User: Which surface does the binder cover on this MxaD family protein from a Cellvibrionales bacterium?

Target: MHEIIAQKNIKAPLAMIWALVEDFSNLDWYSPATKVEKIASNNPDRKGEIRRIHMANMPEPVDEVLDRIDSDNHSIYYHIPGTPMANYQVCVSLTDDPDGGVNAKWHASFTEITVEGLTPEMMISIMEDTYSNMLEEISQAVQAG

Starting minibinder: MITKKELLEILKDIFKDTYPDFYKKIEKLAKKIESDSEKDIAKLLRDIFKDNKTGGLPFSKSFWKKFEKAYKKIKKK

The predicted pose of the binder on its target:
């Protein structure tokens, strides 16, 4: 089991940050995304909703599959099939910081690398930076508006 | 484990003709690391993928297929 963790203290109301995070198939705040399609779930709890993310310089979109929204704990769970990181699972959670602001955490895990020549450390390094940038973009979005 | 030389050959194959300005950035970033250690290669990959115009590359199935094909070709000599 390999883990990726990125965290940021965001100086904004938790409700504002949660509004961006819980709207799973809306990534207007995420600058690399050029188009995001929502494939709705048949389940009343939205499990199985897919956000289909188109990005510049990519010939195919990335599908991310919603697993659970836990509004009481401000946590959202999803997974990403078909990556070079097997069993790739993600939790995004928000907690109030007793010293001020909101601690936003991106926590991902995977079991192994499926592409020859790559190691877990290489992919962890890439993804820590990716999620840190996503947290920065969320911070800028909630503070700009 | 992939070496710096092998990584640069793969990225040249994928990007030099299609995205020559991006490939120039890759070469510049590669000059900043001195070894084939896992830490140095991981840092190089992180810096390469940091470009927002390529922000989805870690999840691109087509990119990783091209990467793996090129790596296998290098290993066959």
């Amino acid at each position: 089991m390999h883990e990726i963790i990125a965290q940021k203290n965001i100086k904004a109301p938790l409700a504002m940050i949660w509004a961006l995070v819980e709207d799973f198939s809306n990534l207007d705040w995420y600058s690399p995304a050029t188009k995001v399609e929502k494939i709705a779930s048949n389940n009343p709890d939205r499990k199985g909703e897919i956000r289909r993310i188109h990005m510049a310089n990519m010939p195919e979109p990335v599908d991310e599959v919603l697993d659970r929204i836990d509004s009481d704990n401000h946590s959202i769970y999803y997974h990403i099939p078909g990556t070079p990181m097997a069993n790739y699972q993600v939790c995004v959670s928000l907690t109030d910081d007793p010293d001020g602001g909101v601690n936003a955490k991106w926590h991902a895990s995977f079991t192994e690398i499926t592409v020859e020549g790559l190691t877990p450390e290489m992919m962890i390094s890439i993804m820590e930076d990716t999620y840190s940038n996503m947290l920065e973009e969320i911070s800028q979005a909630v503070q700009a508006g | 484990m992939i070496t710096k030389k092998e990584l640069l050959e793969i990225l040249k194959d994928i990007f030099k003709d299609t995205y020559p300005d991006f490939y120039k950035k890759i070469e510049k970033l590669a000059k900043k690391i001195e070894s084939d250690s896992e830490k140095d290669i991981a840092k190089l990959l992180r810096d390469i993928f940091k470009d927002n115009k390529t922000g989805g590359l870690p999840f691109s199935k087509s990119f990783w297929k091209k990467f793996e094909k090129a790596y296998k070709k290098i290993k066959k000599k």

Advisor: It covers the target helix around Met122 and Ile126, the loop leading into it, and nearby loops around Asn57 and Pro84. All structures and outcomes here are computed, so real binding may differ.

User: Does Glu38Pro/Ala42Glu/Trp64Phe improve predicted binding? Binder Glu38 hydrogen-bonds to target Thr119, Ala42 meets the target helix, and Trp64 touches target Pro84, Val115, Leu118 and Met123.

Advisor: No, predicted binding is far worse. Pro38 makes no lasting contact, Glu42 keeps only target Met122, and Phe64 loses target Val115 and Met123. The smaller ring may underfill this greasy patch, though all three swaps could contribute.

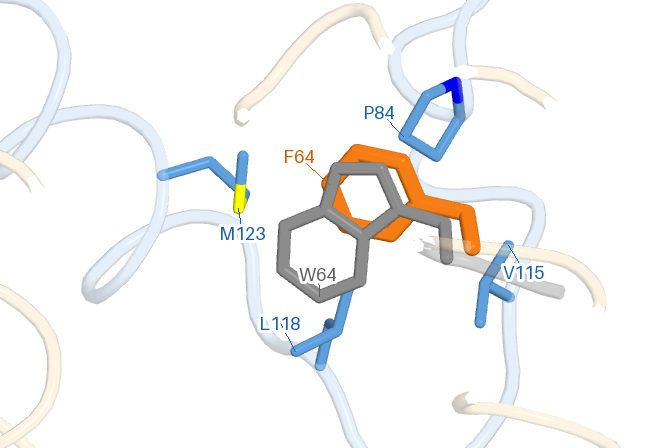
Trp64Phe beside target Pro84, Val115, Leu118 and Met123, with the old side chain gray, the new orange and the target blue. The close-ups each come from a single predicted structure, whose polar contacts are dashed; the text follows the consensus of the predictions, so the two can differ.

User: Is Pro58Val/Ser60Lys/Trp64Leu predicted to bind more tightly or more loosely? Binder Pro58 touches target Ile126 and Met127, Ser60 grazes target Glu60, and Trp64 fills that patch.

Advisor: Far more loosely, by prediction. Lys60 gains hydrogen bonds to the target backbone and Val58 exchanges target Met127 for Met123, but Leu64 reaches only target Pro84 and Val115. Tryptophan's breadth again seems to be missed.

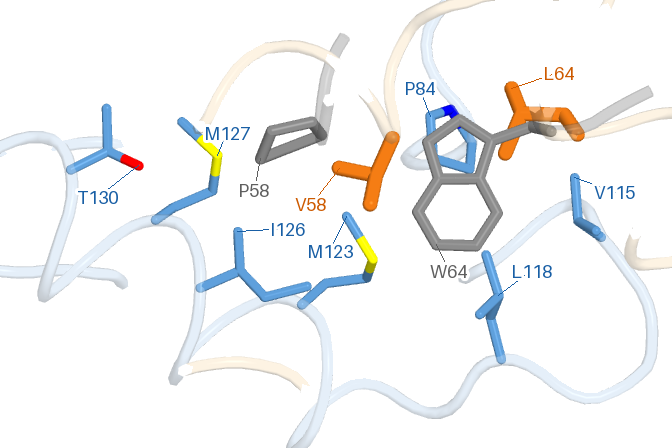
Trp64Leu and Pro58Val near target Pro84, Val115, Met123 and Ile126.

User: Assume Ile2Lys/Tyr71Arg. Binder Ile2 contacts target Gly117 and Met122, and Tyr71 lies against target Glu116 and Gly117. Is binding predicted to drop?

Advisor: Yes, it is predicted to drop. Neither new residue holds a contact. Flexible, charged chains probably prefer water to lying against this loop.

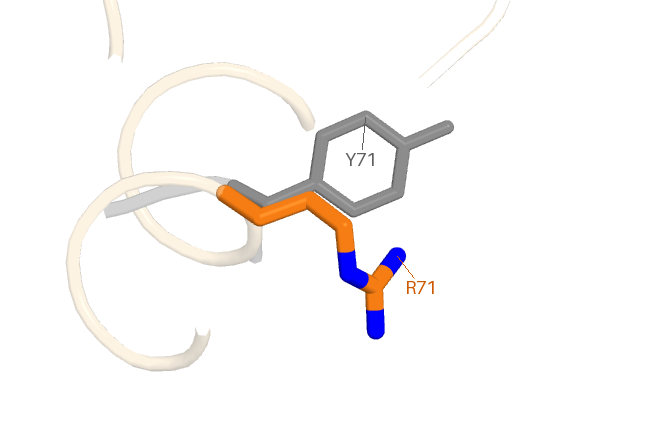
Tyr71Arg, with the old binder overlaid on the new pose and no target residue close enough to draw.

User: Would Glu38Pro/Gly56Asp strengthen the modelled grip? Binder Glu38 bonds to target Thr119, while Gly56 just brushes target Met55 and Met58.

Advisor: No, the modelled grip is much weaker. Pro38 loses that bond. Asp56 hydrogen-bonds to target Tyr30 but sits near target Glu64, where repulsion between acids may outweigh the gain.

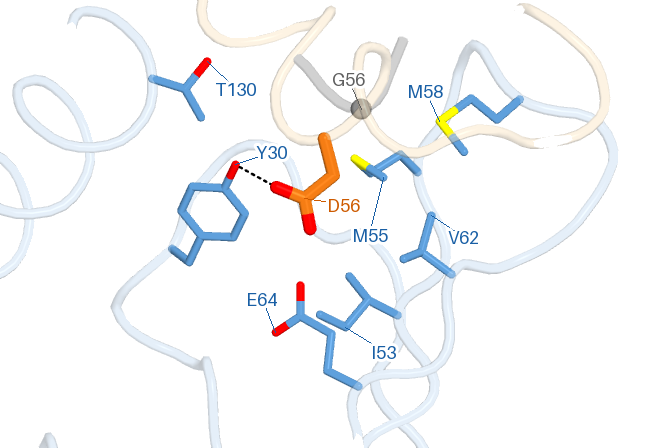
Gly56Asp near target Tyr30, Met55 and Glu64.

User: Does Lys53Arg/Lys61Leu improve computed binding? Binder Lys53 grazes target Ala56 and Asn57, and Lys61 touches target Gly82, with a backbone hydrogen bond to target Glu60.

Advisor: Yes, predicted binding improves, making this the running best. Arg53 remains peripheral, while Leu61 settles against target Thr83 and Pro84, and binder Trp64 now reaches target Ile126. Better nonpolar cover is a plausible cause, although neither swap is tested alone.

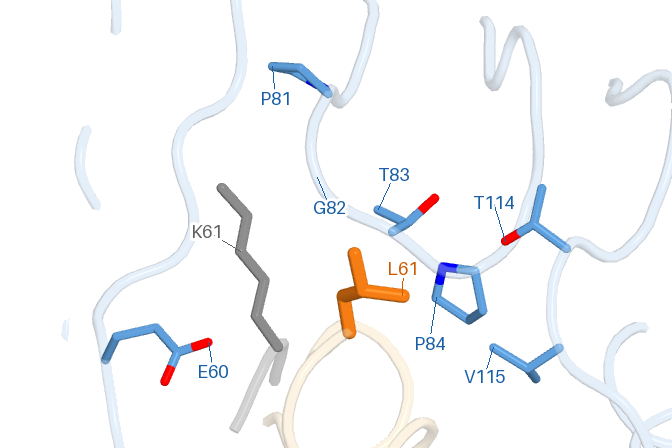
Lys61Leu beside target Gly82, Thr83 and Pro84.

User: Is Pro58Tyr/Phe67Tyr expected to be tighter or looser than the new running best? Binder Pro58 rests on target Ile126, and Phe67 on target Gly117.

Advisor: Looser, in the prediction. Tyr58 adds target Met127 and Thr130, and Tyr67 bonds to the backbone of target Glu116, yet binder Trp64 loses target Ile126. Bulk at position 58 may displace its neighbours.

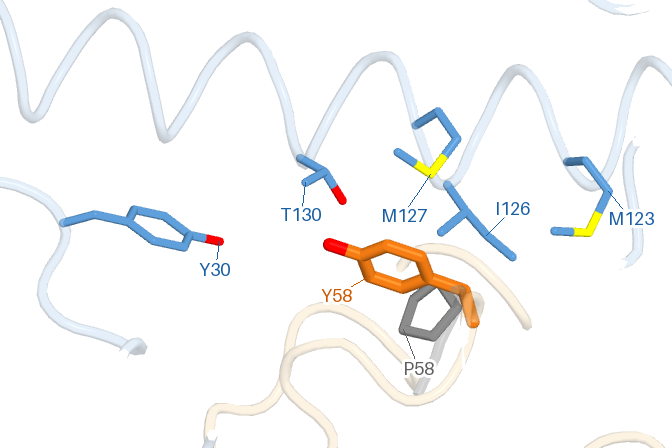
Pro58Tyr against target Ile126, Met127 and Thr130.

User: Suppose Phe49Tyr/Lys50Ser, where binder Phe49 touches target Ile126 and Lys50 forms a salt bridge with target Asp129. Does predicted binding fall?

Advisor: Yes, it is expected to fall. Tyr49 keeps its contact, but the short, uncharged Ser50 cannot form the salt bridge, which is the likelier cost.

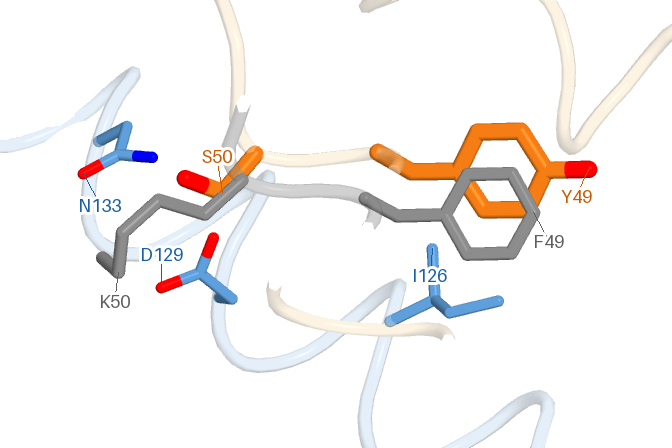
Lys50Ser and Phe49Tyr near target Ile126, Asp129 and Asn133.

User: Would Ile41Pro/Leu61Ala/Lys72Ile firm up the predicted grip? Binder Ile41 touches target Met122, Leu61 covers target Thr83 and Pro84, and Lys72 pairs with target Glu116.

Advisor: No, the computed grip weakens sharply. Pro41 hardly reaches its partner, Ala61 retains just a backbone bond to target Glu60, and Ile72 loses the salt bridge. Proline may also distort the binder helix, so the blame is hard to divide.

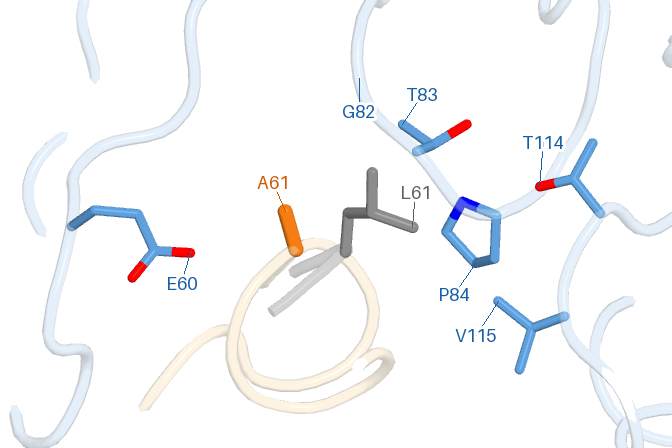
Leu61Ala near target Glu60, Thr83 and Pro84.

User: Does Ala42Leu/Leu61Phe improve modelled binding? Binder Ala42 meets target Glu121, Met122 and Ser125, and Leu61 covers target Thr83 and Pro84.

Advisor: No, it is predicted to be roughly neutral. Both larger residues keep the same partners, suggesting room for extra nonpolar bulk but little reward.

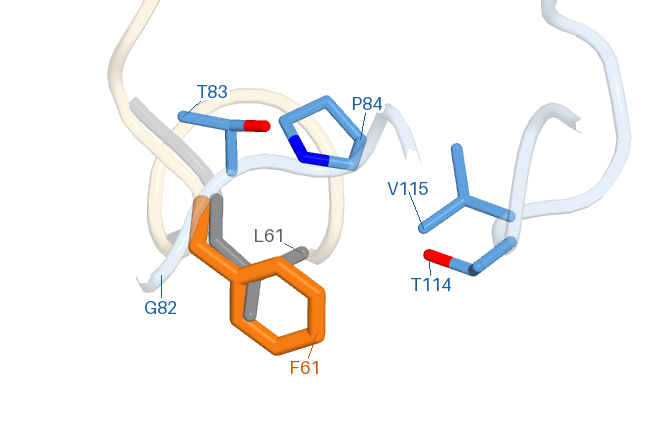
Leu61Phe beside target Thr83 and Pro84.

User: Is Tyr19Gln/Leu45Asp expected to tighten or loosen binding? Binder Tyr19 hydrogen-bonds to target Asn57, and Leu45 lies against target Met122 and Ile126.

Advisor: It loosens predicted binding. Gln19 loses contact, while Asp45 presses a charge against the same two greasy residues, probably paying to shed water with nothing to pair with.

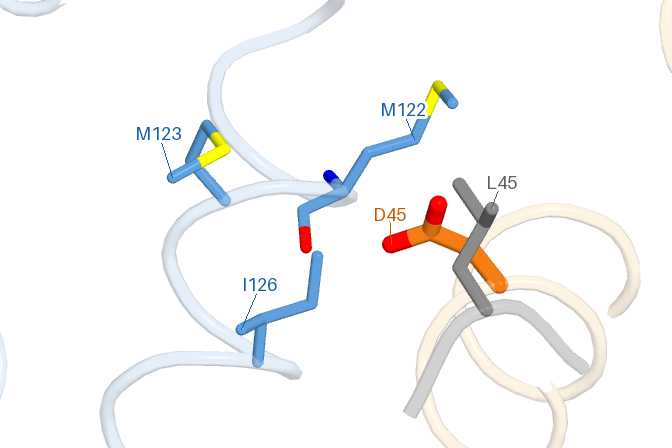
Leu45Asp near target Met122 and Ile126.

User: Assume Arg46Lys/Glu68Arg. Binder Arg46 forms a salt bridge with target Asp129, and Glu68 bonds to the backbone of target Glu116 despite their like charges. Is a drop predicted?

Advisor: Yes, a large one. Arg68 bonds to target Thr114 instead, and neither Lys46 nor binder Lys50 makes a salt bridge with target Asp129. Those lost links probably outweigh any relief from repulsion.

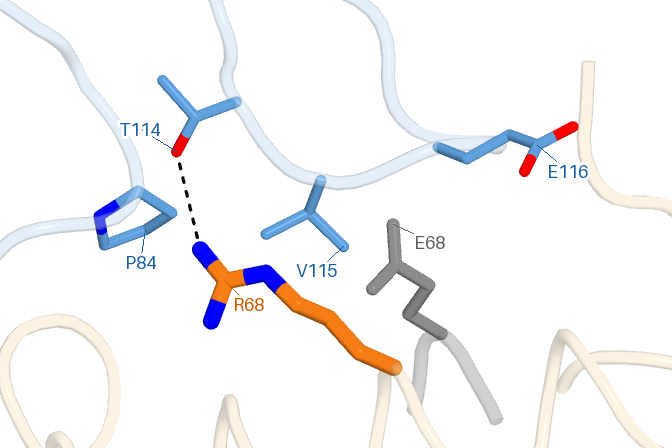
Glu68Arg near target Thr114, Val115 and Glu116.

User: Would Glu68Asp/Tyr71Phe strengthen the computed hold? Binder Glu68 touches target Val115 and Glu116, and Tyr71 touches target Glu116 and Gly117.

Advisor: No, the modelled hold weakens. Asp68 keeps the backbone bond but packs only against target Val115, and Phe71 keeps both partners. Shorter reach may matter, though these small changes don't clearly explain the loss.

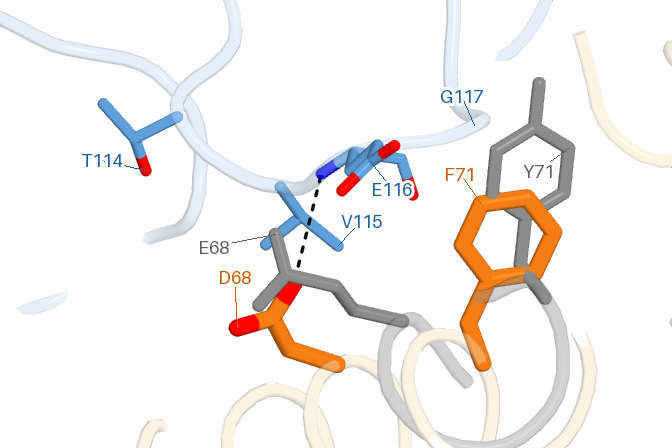
Glu68Asp and Tyr71Phe beside target Val115, Glu116 and Gly117.

User: Is Glu38Lys/Leu45Val expected to improve binding? Binder Glu38 bonds to target Thr119 near the acidic Glu121, and Leu45 touches target Met122 and Ile126.

Advisor: No, predicted binding is about level. Lys38 trades the hydrogen bond for a salt bridge with target Glu121, and Val45 keeps both partners. Position 45 seems to need nonpolar character more than a particular size.

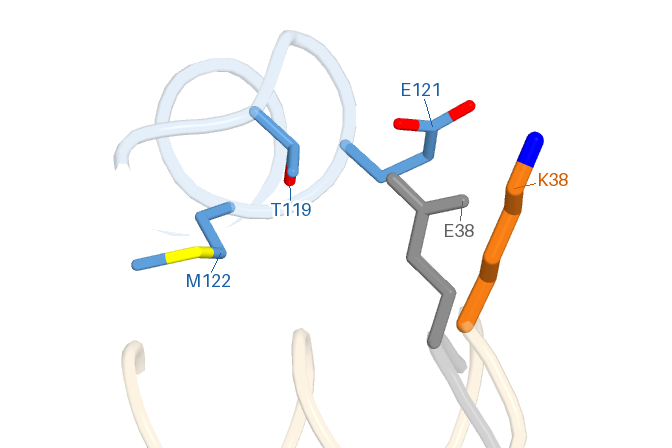
Glu38Lys near target Thr119 and Glu121.

User: Is Lys39Asp/Arg46Glu modelled as tighter or looser? Binder Lys39 skims target Glu121, and Arg46 touches target Ser125 and pairs with target Asp129.

Advisor: Much looser, by prediction. Asp39 has no stable contact, and Glu46 bonds to target Ser125 but loses the salt bridge. Acids probably suit this acidic helix face poorly.

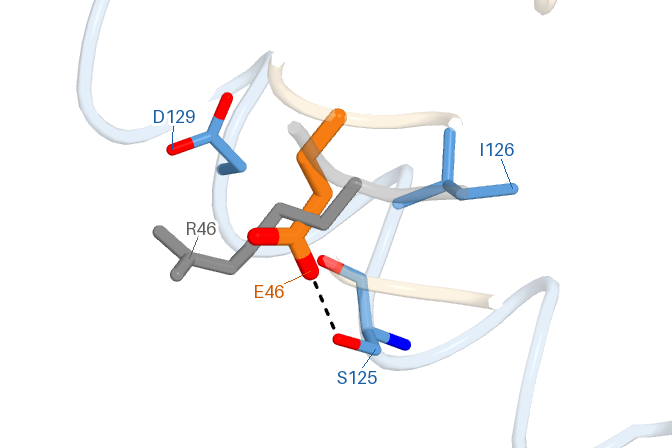
Arg46Glu near target Ser125, Ile126 and Asp129.

User: Suppose Gly55Val/Pro58Ala, where binder Gly55 grazes target Met55 and Pro58 touches target Ile126. Does computed binding decline?

Advisor: No, it is predicted to rise, and this mutant becomes the running best. Val55 and binder Asn52 now touch target Pro32, and binder Lys50 bonds to target Asn133. Ala58 makes only faint contact, so a small residue there may let its neighbours settle while valine adds nonpolar cover.

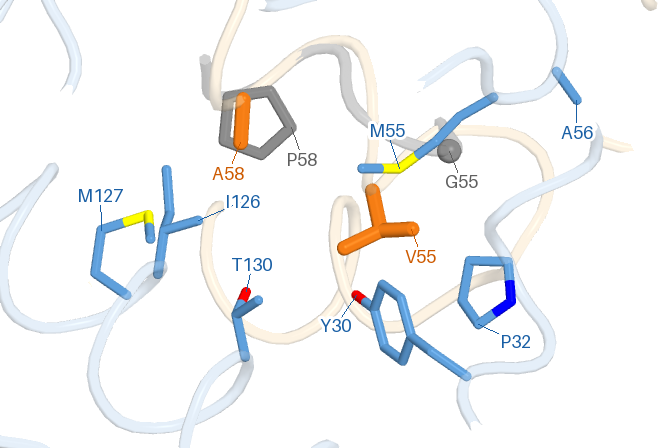
Pro58Ala and Gly55Val near target Pro32, Met55 and Ile126.

User: Would Tyr19Met/Thr54Val/Lys72Arg strengthen the predicted grip further? Binder Tyr19 now only brushes target Asn57, Thr54 has no regular partner, and Lys72 pairs with target Glu116.

Advisor: Yes, the computed grip strengthens, and all three swaps carry forward. Met19 rests against target Asn57, Arg72 keeps the salt bridge, and Val54 still makes no firm contact. Methionine may fit more closely, but the contacts explain little.

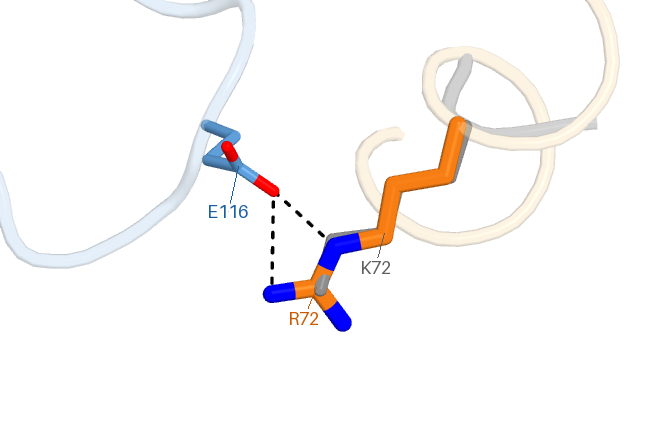
Lys72Arg beside target Glu116.

User: Does Glu38Pro/Leu61Arg improve on that? Binder Glu38 bonds to target Thr119, and Leu61 covers target Thr83 and Pro84, with a backbone bond to target Gly82.

Advisor: No, the prediction is roughly unchanged. Pro38 loses its bond, while Arg61 loses target Pro84 but keeps the rest. Both positions look tolerant, hinting that the earlier Glu38Pro mutants suffer mainly from their other swaps.

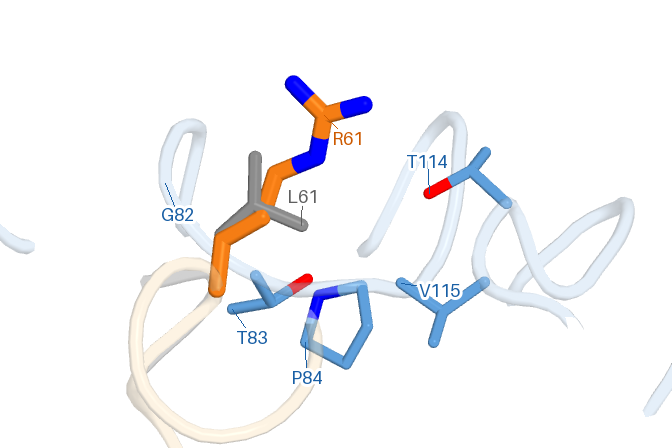
Leu61Arg near target Gly82, Thr83 and Pro84.

User: Is Met1Ile/Ile2Met predicted to bind more tightly or more loosely? Binder Met1 grazes target Thr119, and Ile2 touches target Met122.

Advisor: Neither; it is expected to bind about as well, so the running best stays. Ile1 holds no contact, while Met2 keeps target Met122 and adds target Gly117. This end seems to accept either nonpolar residue.

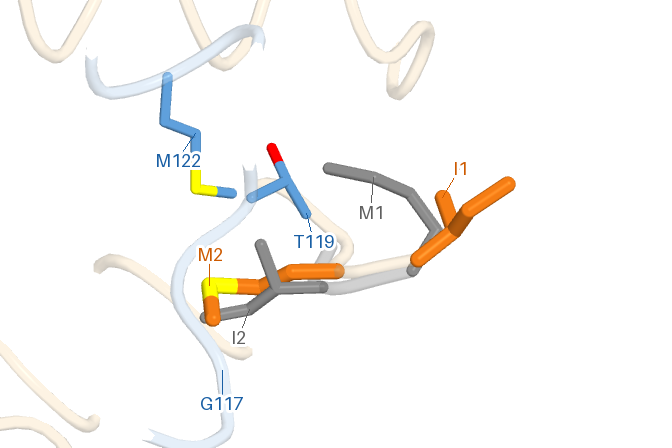
Ile2Met and Met1Ile near target Gly117, Thr119 and Met122.

User: Which design is best overall?

Advisor: The one carrying Tyr19Met/Lys53Arg/Thr54Val/Gly55Val/Pro58Ala/Lys61Leu/Lys72Arg, which is predicted to bind far better than the start.

Final binder: MITKKELLEILKDIFKDTMPDFYKKIEKLAKKIESDSEKDIAKLLRDIFKDNRVVGLAFSLSFWKKFEKAYRKIKKK

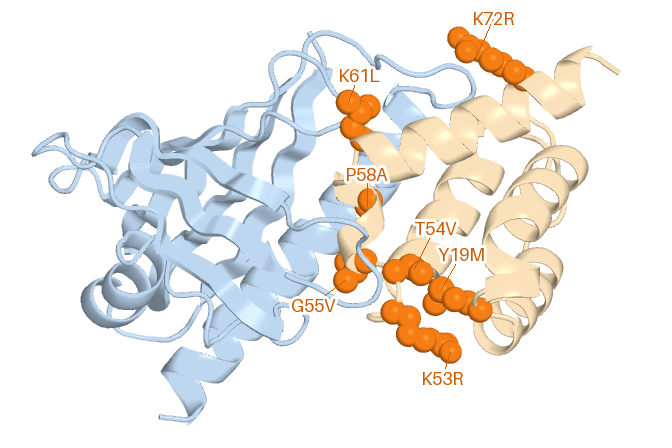
The final complex, with the target pale blue, the binder pale orange and the changed side chains as orange spheres.

User: What does this target want from a binder?

Advisor: The predictions favor a nonpolar core. Binder Ile41, Leu45 and Phe49 cover target Met122 and Ile126, the never-varied Phe59 meets target Val62, Ile80 and Met127, and the broad Trp64 spans target Pro84, Val115, Leu118 and Met123. Around these they favor a small residue at binder position 58, valine at 55, methionine at 19 and a long side chain such as leucine at 61.

At the rim, they favor binder Arg46 and Lys50 facing target Asp129, with Glu68, Tyr71 and a positive residue at 72 along target Glu116. Binder position 38 is forgiving.

Since every mutant combines swaps, single-position lessons are inferences, but the predictions argue against shrinking binder Trp64, adding bulk at 58, putting proline at 41, or placing acids at 45, 46 or 56.